# Computed effects of mutations in a minibinder against a pyridoxamine 5'-phosphate oxidase family protein

The target was a pyridoxamine 5'-phosphate oxidase family protein from the Terrabacteria group.

Target sequence: MILKRYGAPTPTRLDSVHTRGVTIERRSRRVSSDQLDRLARRLMNSSPLCSLATVWPGGRPHINHMYFAWGGPFEIVWISDTDSRHSRNLAAKPAAAITIYDSHQTWGRPDRGIQLFGTAGVVTGGAAEQAARAYSARFPYEPSGPDTYPFYRFRPREVKLFYERILGAGTLVSAKVTRDGLAWARTEVFI

Starting binder, a minibinder of 64 residues: SERLRRLFRIAMRALLAAKAKSGSSEEARDRFLEAVEEVAKSFSDEDREDFLEQAFALFVTIFY

Modelled complex:
Amino acid sequence: MILKRYGAPTPTRLDSVHTRGVTIERRSRRVSSDQLDRLARRLMNSSPLCSLATVWPGGRPHINHMYFAWGGPFEIVWISDTDSRHSRNLAAKPAAAITIYDSHQTWGRPDRGIQLFGTAGVVTGGAAEQAARAYSARFPYEPSGPDTYPFYRFRPREVKLFYERILGAGTLVSAKVTRDGLAWARTEVFI
Amino acid sequence: SERLRRLFRIAMRALLAAKAKSGSSEEARDRFLEAVEEVAKSFSDEDREDFLEQAFALFVTIFY
């Protein structure tokens, strides 16, 4: 992976071969599934507001804000009108990505954030019941009949996160989402 | 807080009632905004502002 966008050159003794580049150590330094799970849960709980990326039928990106709940192995749930732009996008192409990060950050201080990649769509039956339970844990929800807004569920396949206070400065972790939680894939550290 | 959760519940009820009375997304949206305006009149200034923020959160996710 090339991290030139992170690697504004800083004069160092290791800088002599590539004066504009940053050396990134791709280490096998494993982060346990338990620690990944704890950090990801803290990130999911860090804000009730996320950004959702969807794709227009012609391939153009779309992004919207939404208030969300979550459950299971990092599945994100919400309700929406099926005619909203993001809902119409998902009906045509279920590919989606979500990011959650602190909206109030102090420049130069340790930061944290999570990016989730997967698919989303309307859920029905037992999956909708599960989504409703997860939603109700965060938002009061008292439907008055069967014809309400549908629940949507985003199912991540992969996540990327950083959590500098815990994992260290410049440390990026990628993980795959499994039925048992997060399985470490790689760690990348800016040196 | 219990206060903000109560205000959210009131906004959610307005949303779902508007949906139940409507035959289209645009009608549901308009009915919701109308209901929010009417309900907001019943609150003190502080509760009104917080109620409107809860209704805004629903509007953003549902319609926008």
């Amino acid at each position: 992976m090339i991290l030139k966008r992170y690697g504004a050159p800083t004069p160092t003794r290791l800088d002599s071969v590539h004066t504009r580049g940053v050396t990134i150590e791709r280490r096998s330094r494993r982060v346990s599934s338990d620690q990944l799970d704890r950090l990801a849960r803290r990130l999911m709980n860090s804000s009730p507001l996320c950004s959702l990326a969807t794709v227009w039928p012609g391939g153009r990106p779309h992004i919207n804000h939404m208030y969300f709940a979550w459950g299971g192995p990092f599945e994100i749930v919400w309700i929406s009108d099926t005619d909203s732009r993001h809902s119409r996008n998902l009906a045509a192409k279920p590919a989606a990505a979500i990011t959650i990060y602190d909206s109030h950050q102090t420049w130069g201080r340790p930061d944290r954030g999570i990016q989730l990649f997967g698919t989303a769509g309307v859920v029905t039956g037992g999956a909708a019941e599960q989504a409703a339970r997860a939603y109700s844990a965060r938002f009061p929800y008292e439907p008055s009949g069967p014809d309400t807004y549908p629940f949507y569920r985003f199912r991540p396949r992969e996540v990327k996160l950083f959590y500098e206070r815990i994992l260290g400065a410049g440390t990026l972790v990628s993980a795959k989402v499994t039925r048992d939680g997060l399985a470490w894939a790689r760690t990348e550290v800016f040196i | 807080s219990e206060r903000l959760r109560r205000l959210f519940r009131i906004a959610m009820r307005a949303l779902l009632a508007a949906k139940a009375k409507s035959g289209s997304s645009e009608e549901a949206r308009d009915r919701f905004l109308e209901a929010v305006e009417e309900v907001a009149k019943s609150f003190s200034d502080e509760d009104r502002e917080d109620f409107l923020e809860q209704a805004f959160a629903l509007f953003v996710t549902i319609f926008y």

Structures and outcomes alike were computed by a predictive model; nothing here was measured in an assay.

## p.Arg5Leu

The first mutant replaced Arg5, in helix 1 of the binder. In the starting design, which served as the first reference, the Arg5 side chain hydrogen-bonded to the backbone of target Arg138 and lay against target Pro140.

In terms of binding the target, p.Arg5Leu was predicted to make the binder inferior to the reference, and Arg5 was retained. Leu5 still rested on Pro140, but the hydrogen bond to Arg138 was gone. A likely reason is that leucine is purely hydrophobic and cannot replace the polar half of arginine's role.

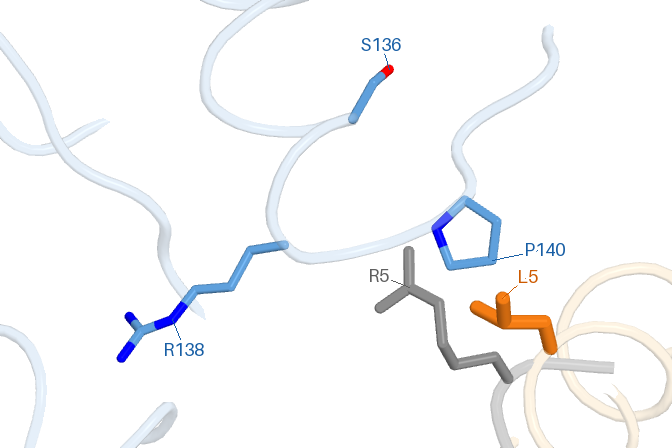
Close-up of p.Arg5Leu, with the old side chain in gray, the new one in orange and target residues Ser136, Arg138 and Pro140 in blue. The close-ups each come from a single predicted structure, whose polar contacts are dashed; only those that persist from model to model count as bonds in the text.

## p.Arg9Lys with p.Leu15Phe

Two helix 1 residues were changed together. Arg9 packed against target Pro140 and Glu142 and formed a salt bridge with Glu142. Leu15 sat further along the helix, against target Tyr149. The first mutation kept the positive charge; the second exchanged a branched aliphatic side chain for a larger aromatic one.

According to the structural model, the pair strongly decreased binding to the target, and neither mutation was kept. The model did not settle on a reliable placement of this mutant, so there were no new contacts to interpret. The loss could not be assigned to either mutation from this mutant alone.

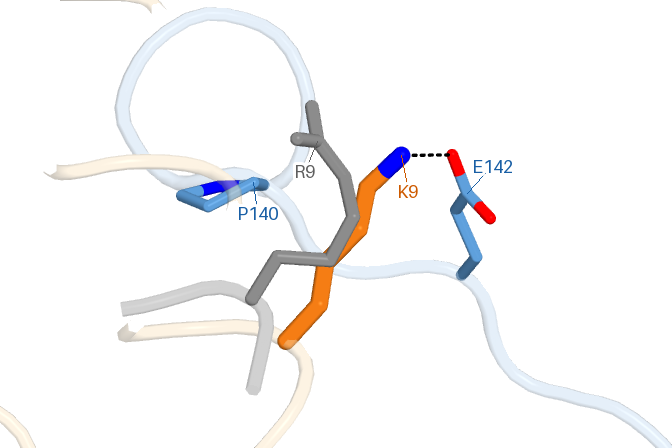
Close-up of p.Arg9Lys, with target residues Pro140 and Glu142.

## p.Leu16Phe

Leu16, also in helix 1, made only marginal contact with target Tyr141, Glu142, Pro143 and Tyr149. The mutation placed a larger, aromatic side chain there.

What p.Leu16Phe did, basically, was boost predicted binding, and the mutant became the new reference. Phe16 packed against target Tyr141, Glu142, Pro143 and Thr148. Nearby, binder Lys19 and Ala20 both gained contact with target Asp147. Val60 in helix 3 moved its contact from target His65 to Tyr67, and Met12 lost its contact with target Ile79. The gain probably reflects the extra hydrophobic surface of phenylalanine, which filled space that leucine had left largely unused.

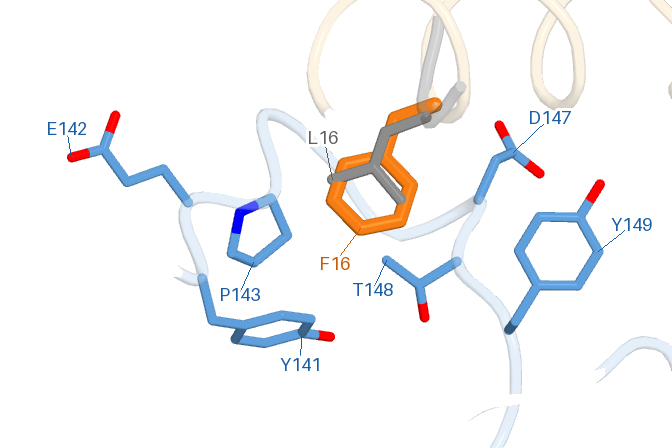
Close-up of p.Leu16Phe, with target residues Tyr141, Glu142, Pro143, Asp147, Thr148 and Tyr149.

## p.Met12Phe

Met12 lies one helical turn before Phe16. In the reference it packed against target Tyr135 and Tyr141. The mutation exchanged a flexible, unbranched side chain for a rigid aromatic ring.

Annotation for p.Met12Phe: affinity-reducing, by prediction. Met12 was kept. Phe12 held on to Tyr135 and gained target Phe139 and Pro140, but lost Tyr141, while Phe16 lost its contact with Thr148. Val60 shifted back from Tyr67 to His65. One possible reading is that the bulkier ring disturbed the neighboring packing around Phe16, at a cost greater than its own new contacts repaid.

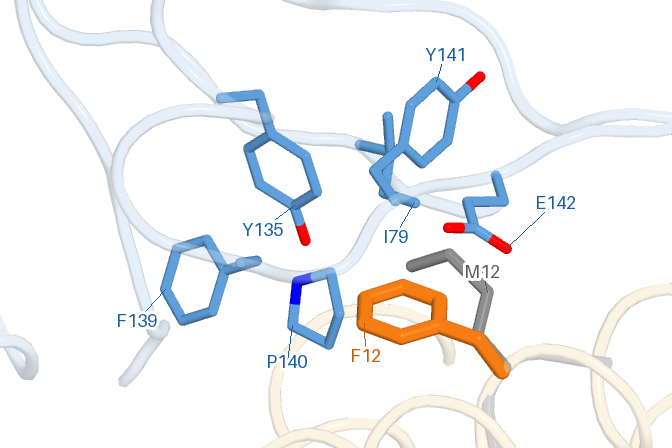
Close-up of p.Met12Phe, with target residues Ile79, Tyr135, Phe139, Pro140, Tyr141 and Glu142.

## p.Leu15Tyr

This mutant changed Leu15 alone. In the reference, Leu15 packed against target Tyr149. Tyrosine brought an aromatic ring and a hydroxyl group to the same place.

With p.Leu15Tyr made, the binder was expected to bind the target much worse, and the mutation was dropped. Again the model gave no dependable placement, so the contacts cannot show why. The larger, more polar side chain may simply not have suited a position occupied by a compact aliphatic one.

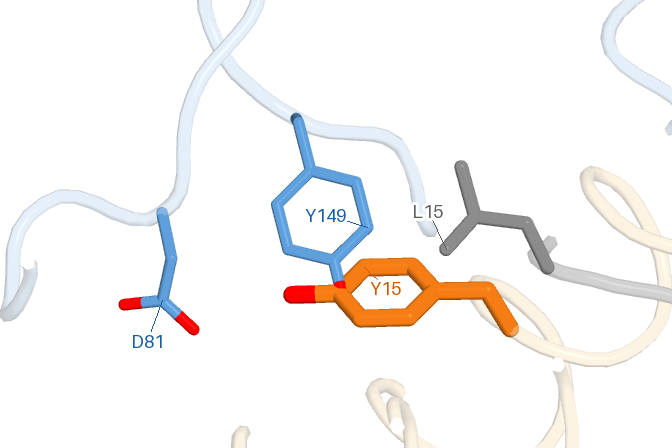
Close-up of p.Leu15Tyr, laid onto the earlier design's pose, with target residues Asp81 and Tyr149.

## p.Arg9Pro

Arg9 was changed on its own here. In the reference it packed against target Pro140 and Glu142 and formed a salt bridge with Glu142. Proline removed the charge and is generally a poor helix former.

The p.Arg9Pro variant's predicted binding to the target roughly paralleled that of the reference, which stayed unchanged. Pro9 still packed against Pro140 and Glu142, without the salt bridge. Binder Leu4 gained contact with Pro140, and Val60 with His65. The retained and added packing may have offset the lost charge pairing.

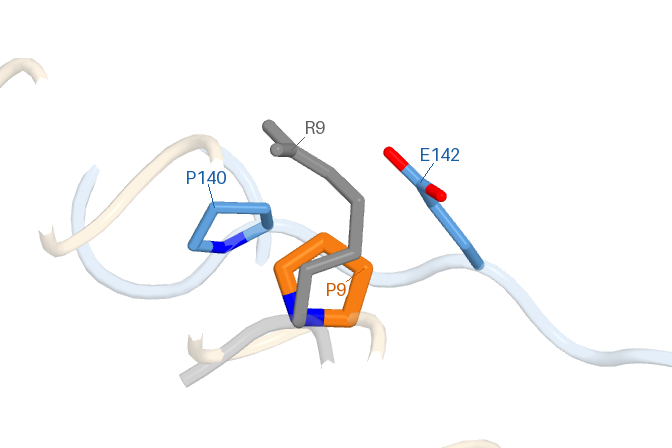
Close-up of p.Arg9Pro, with target residues Pro140 and Glu142.

## p.Thr61Gln

Thr61, in helix 3, faced the target's strands. It packed against target Met66 and Trp78, its side chain hydrogen-bonded to the backbone of Tyr67, and its own backbone hydrogen-bonded to Ser80. Glutamine is longer and carries an amide in place of the hydroxyl.

In terms of binding the target, p.Thr61Gln presumably made the binder superior to the reference, and it was carried forward. The Gln61 side chain hydrogen-bonded to the backbone of both Tyr67 and Ile79, while the residue's backbone bonded to Ser80 and His86. Packing on Met66 remained; that on Trp78 was lost. Elsewhere, Phe8 reached target Tyr67 and the backbone of Tyr64 paired with that of target Arg85, whereas Met12 lost Tyr135, Ala20 lost Asp147 and Val60 lost Tyr67. The longer polar side chain probably helped by satisfying more of the exposed strand backbone.

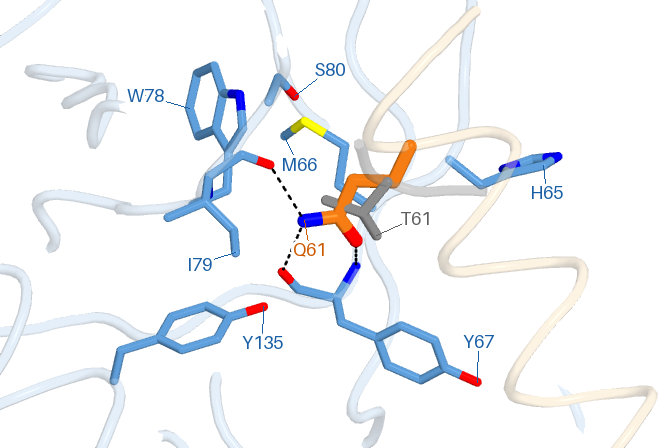
Close-up of p.Thr61Gln, with target residues His65, Met66, Tyr67, Trp78, Ile79, Ser80 and Tyr135.

## p.Tyr64Asp

Tyr64 is the last residue of the binder, in a loop after helix 3. Its only listed contact was the backbone-to-backbone hydrogen bond with target Arg85. The mutation replaced a large aromatic side chain with a small, negatively charged one.

According to the structural model, p.Tyr64Asp increased binding to the target, and the mutant became the reference. Asp64 kept the same backbone hydrogen bond, and Gln61 gained one to target Tyr135. No new contact by the Asp64 side chain accounted for the result; a general attraction between its negative charge and the nearby positive Arg85 is possible, but unconfirmed.

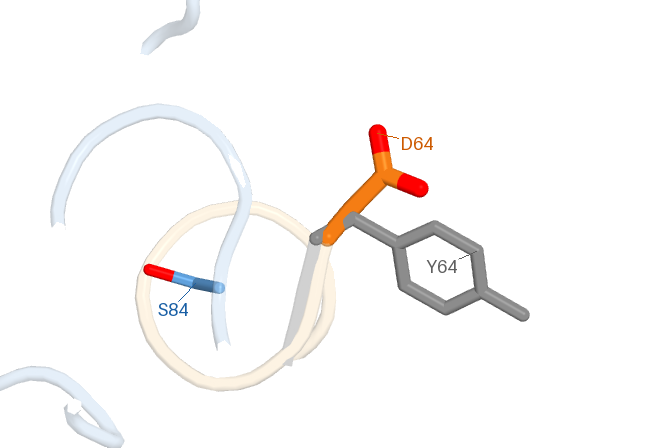
Close-up of p.Tyr64Asp, with target residue Ser84.

## p.Phe8Leu with p.Ala57Ile

Two hydrophobic positions were changed together. Phe8, in helix 1, packed against target Tyr67, Phe139 and Pro140. Ala57, in helix 3, touched target Tyr67. One side chain became smaller and the other larger.

What the pair did, basically, was boost predicted binding, and both mutations were carried forward. Leu8 kept Tyr67 and Pro140 but gave up Phe139. Ile57 kept Tyr67 and added target Leu49, and Met12 gained both Phe139 and Pro140. A plausible explanation is a redistribution of hydrophobic packing across the two helices, but the separate contribution of each mutation is unknown.

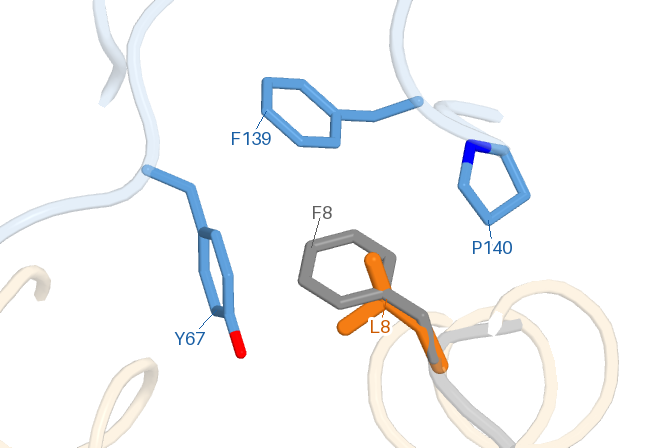
Close-up of p.Phe8Leu, with target residues Tyr67, Phe139 and Pro140.

## p.Ala17Ser

Ala17, in helix 1, only grazed target Ser144. Serine added a hydroxyl group with little change in size.

Annotation for p.Ala17Ser: affinity-neutral, by prediction. The reference was kept. Ser17 made the same marginal contact, and Ile57 additionally touched target Met66. The new hydroxyl formed no listed hydrogen bond, which fits the lack of effect.

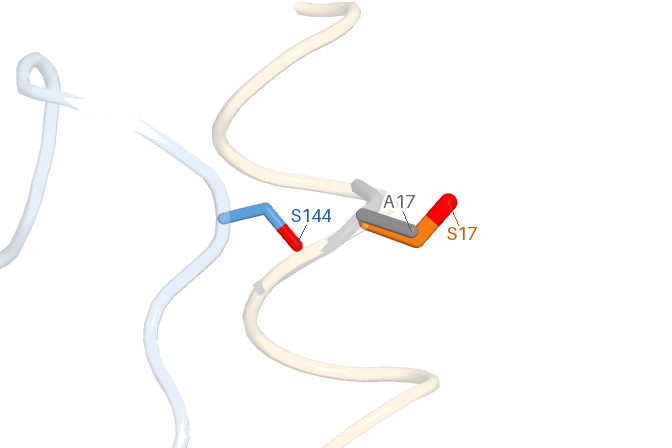
Close-up of p.Ala17Ser, with target residue Ser144.

## p.Met12Phe in the updated reference

The substitution at Met12 was made again, now in a changed setting: Met12 packed against target Phe139 and Pro140, rather than Tyr135 and Tyr141.

With p.Met12Phe made, the binder was expected to bind the target about equally well, and methionine stayed in the reference. Phe12 kept both contacts and added Tyr135, while Lys19 lost Thr148. Here the ring had no contact with Tyr141 to give up, which may be why the earlier penalty did not recur.

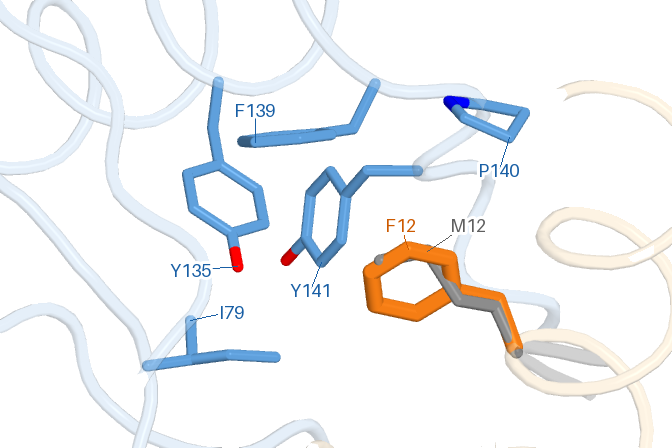
Close-up of p.Met12Phe in the updated reference, with target residues Ile79, Tyr135, Phe139, Pro140 and Tyr141.

## p.Ala35Gly

Ala35, in helix 2, had no lasting contact with the target. Glycine removed its methyl group and, in general, makes a helix more flexible.

The p.Ala35Gly variant's predicted binding to the target paralleled that of the reference, which was retained. Gly35 made no target contact either, consistent with a position outside the interface.

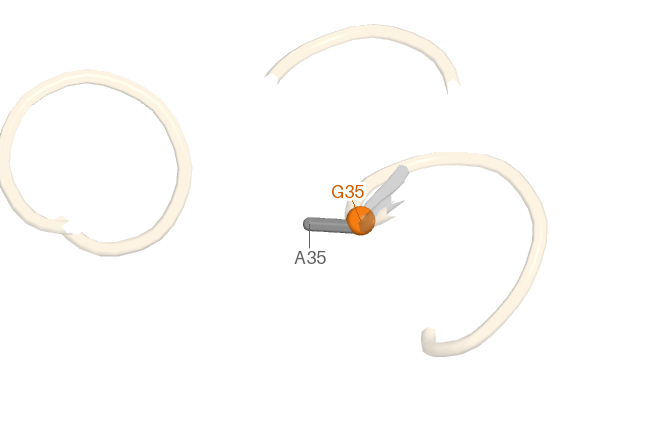
Close-up of p.Ala35Gly, where no target residue is close enough to be drawn.

## p.Ala17Ser with p.Leu33Val

The serine at position 17 was combined with a mutation in helix 2. Ala17 grazed target Ser144; Leu33 had no steady target contact, and valine made it slightly smaller.

In terms of binding the target, the pair presumably made the binder on par with the reference, and neither mutation was adopted. Ser17 still only grazed Ser144 and Val33 touched nothing on the target. As p.Ala17Ser alone was also neutral, p.Leu33Val had no evident effect.

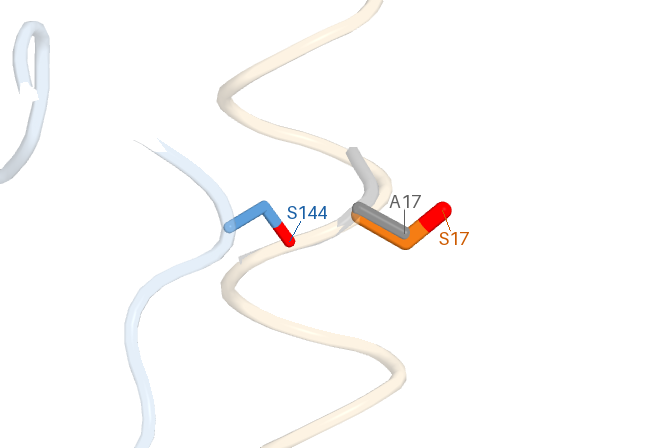
Close-up of p.Ala17Ser from the double mutant, with target residue Ser144.

## p.Leu4Glu

Leu4, near the start of helix 1, had no steady target contact in the reference. Glutamate replaced its hydrophobic side chain with a negatively charged one.

According to the structural model, p.Leu4Glu left binding to the target essentially unaffected, and Leu4 was retained. Glu4 acquired no steady contact, so its charge probably had no close partner on the target.

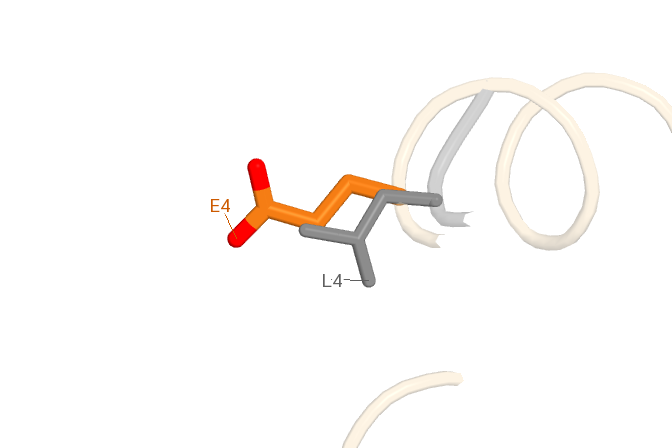
Close-up of p.Leu4Glu, where no target residue is close enough to be drawn.

## p.Lys41Ala

Lys41, in helix 2, was likewise without a steady target contact. Alanine removed both its charge and most of its length.

What p.Lys41Ala did, basically, was leave predicted binding about as it was, and the reference stood. Ala41 made no target contact, in keeping with a site away from the interface.

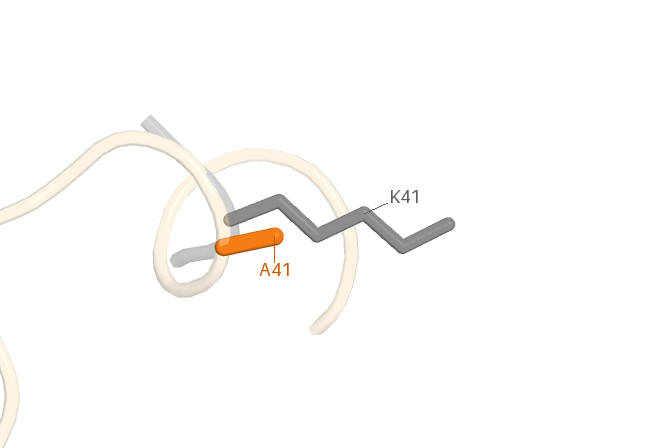
Close-up of p.Lys41Ala, where no target residue is close enough to be drawn.

## The best design

The best design overall was the reference established by p.Phe8Leu with p.Ala57Ile. It also carried p.Leu16Phe, p.Thr61Gln and p.Tyr64Asp, and was predicted to bind far better than the starting design.

Best binder sequence: SERLRRLLRIAMRALFAAKAKSGSSEEARDRFLEAVEEVAKSFSDEDREDFLEQAFILFVQIFD

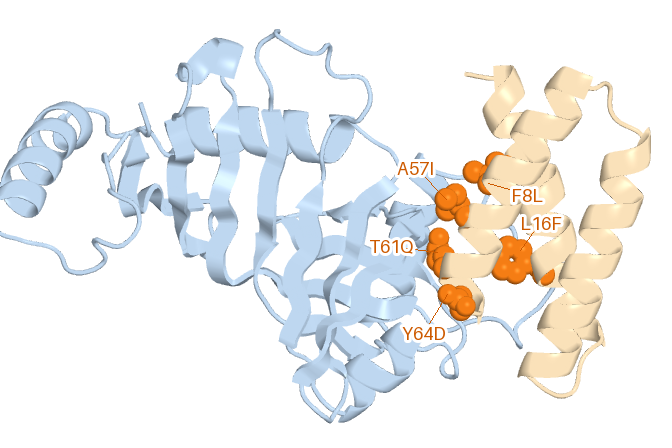
The whole complex, with the target in pale blue, the binder in pale orange and the side chains that differ from the starting design as orange spheres.

## What this target wants from a binder

The predictions favored a binder whose helices 1 and 3 carry most of the interface. In helix 1, position 5 called for a side chain like arginine's, able to reach the backbone of target Arg138 while covering Pro140. Position 16 favored phenylalanine, which packed among target Tyr141, Glu142 and Pro143. Position 15 was best left as leucine against Tyr149: tyrosine alone was strongly unfavorable, and phenylalanine fared as badly, though only alongside p.Arg9Lys. Position 12 needed a hydrophobic side chain, with the choice between methionine and phenylalanine depending on the surrounding packing. Position 9 tolerated proline, so its salt bridge with Glu142 appeared dispensable.

In helix 3, position 61 favored a long, polar side chain such as glutamine, which could hydrogen-bond to the strand backbone at Tyr67 and Ile79. Aspartate was preferred to tyrosine at position 64, for reasons the contacts left open. Leucine at position 8 and isoleucine at position 57 were favorable together, but were never separated.

The predictions argued against losing the polar reach at position 5 and against placing an aromatic ring at position 15. Changes at positions 4, 17, 33, 35 and 41, which had little or no contact with the target, offered no predicted gain.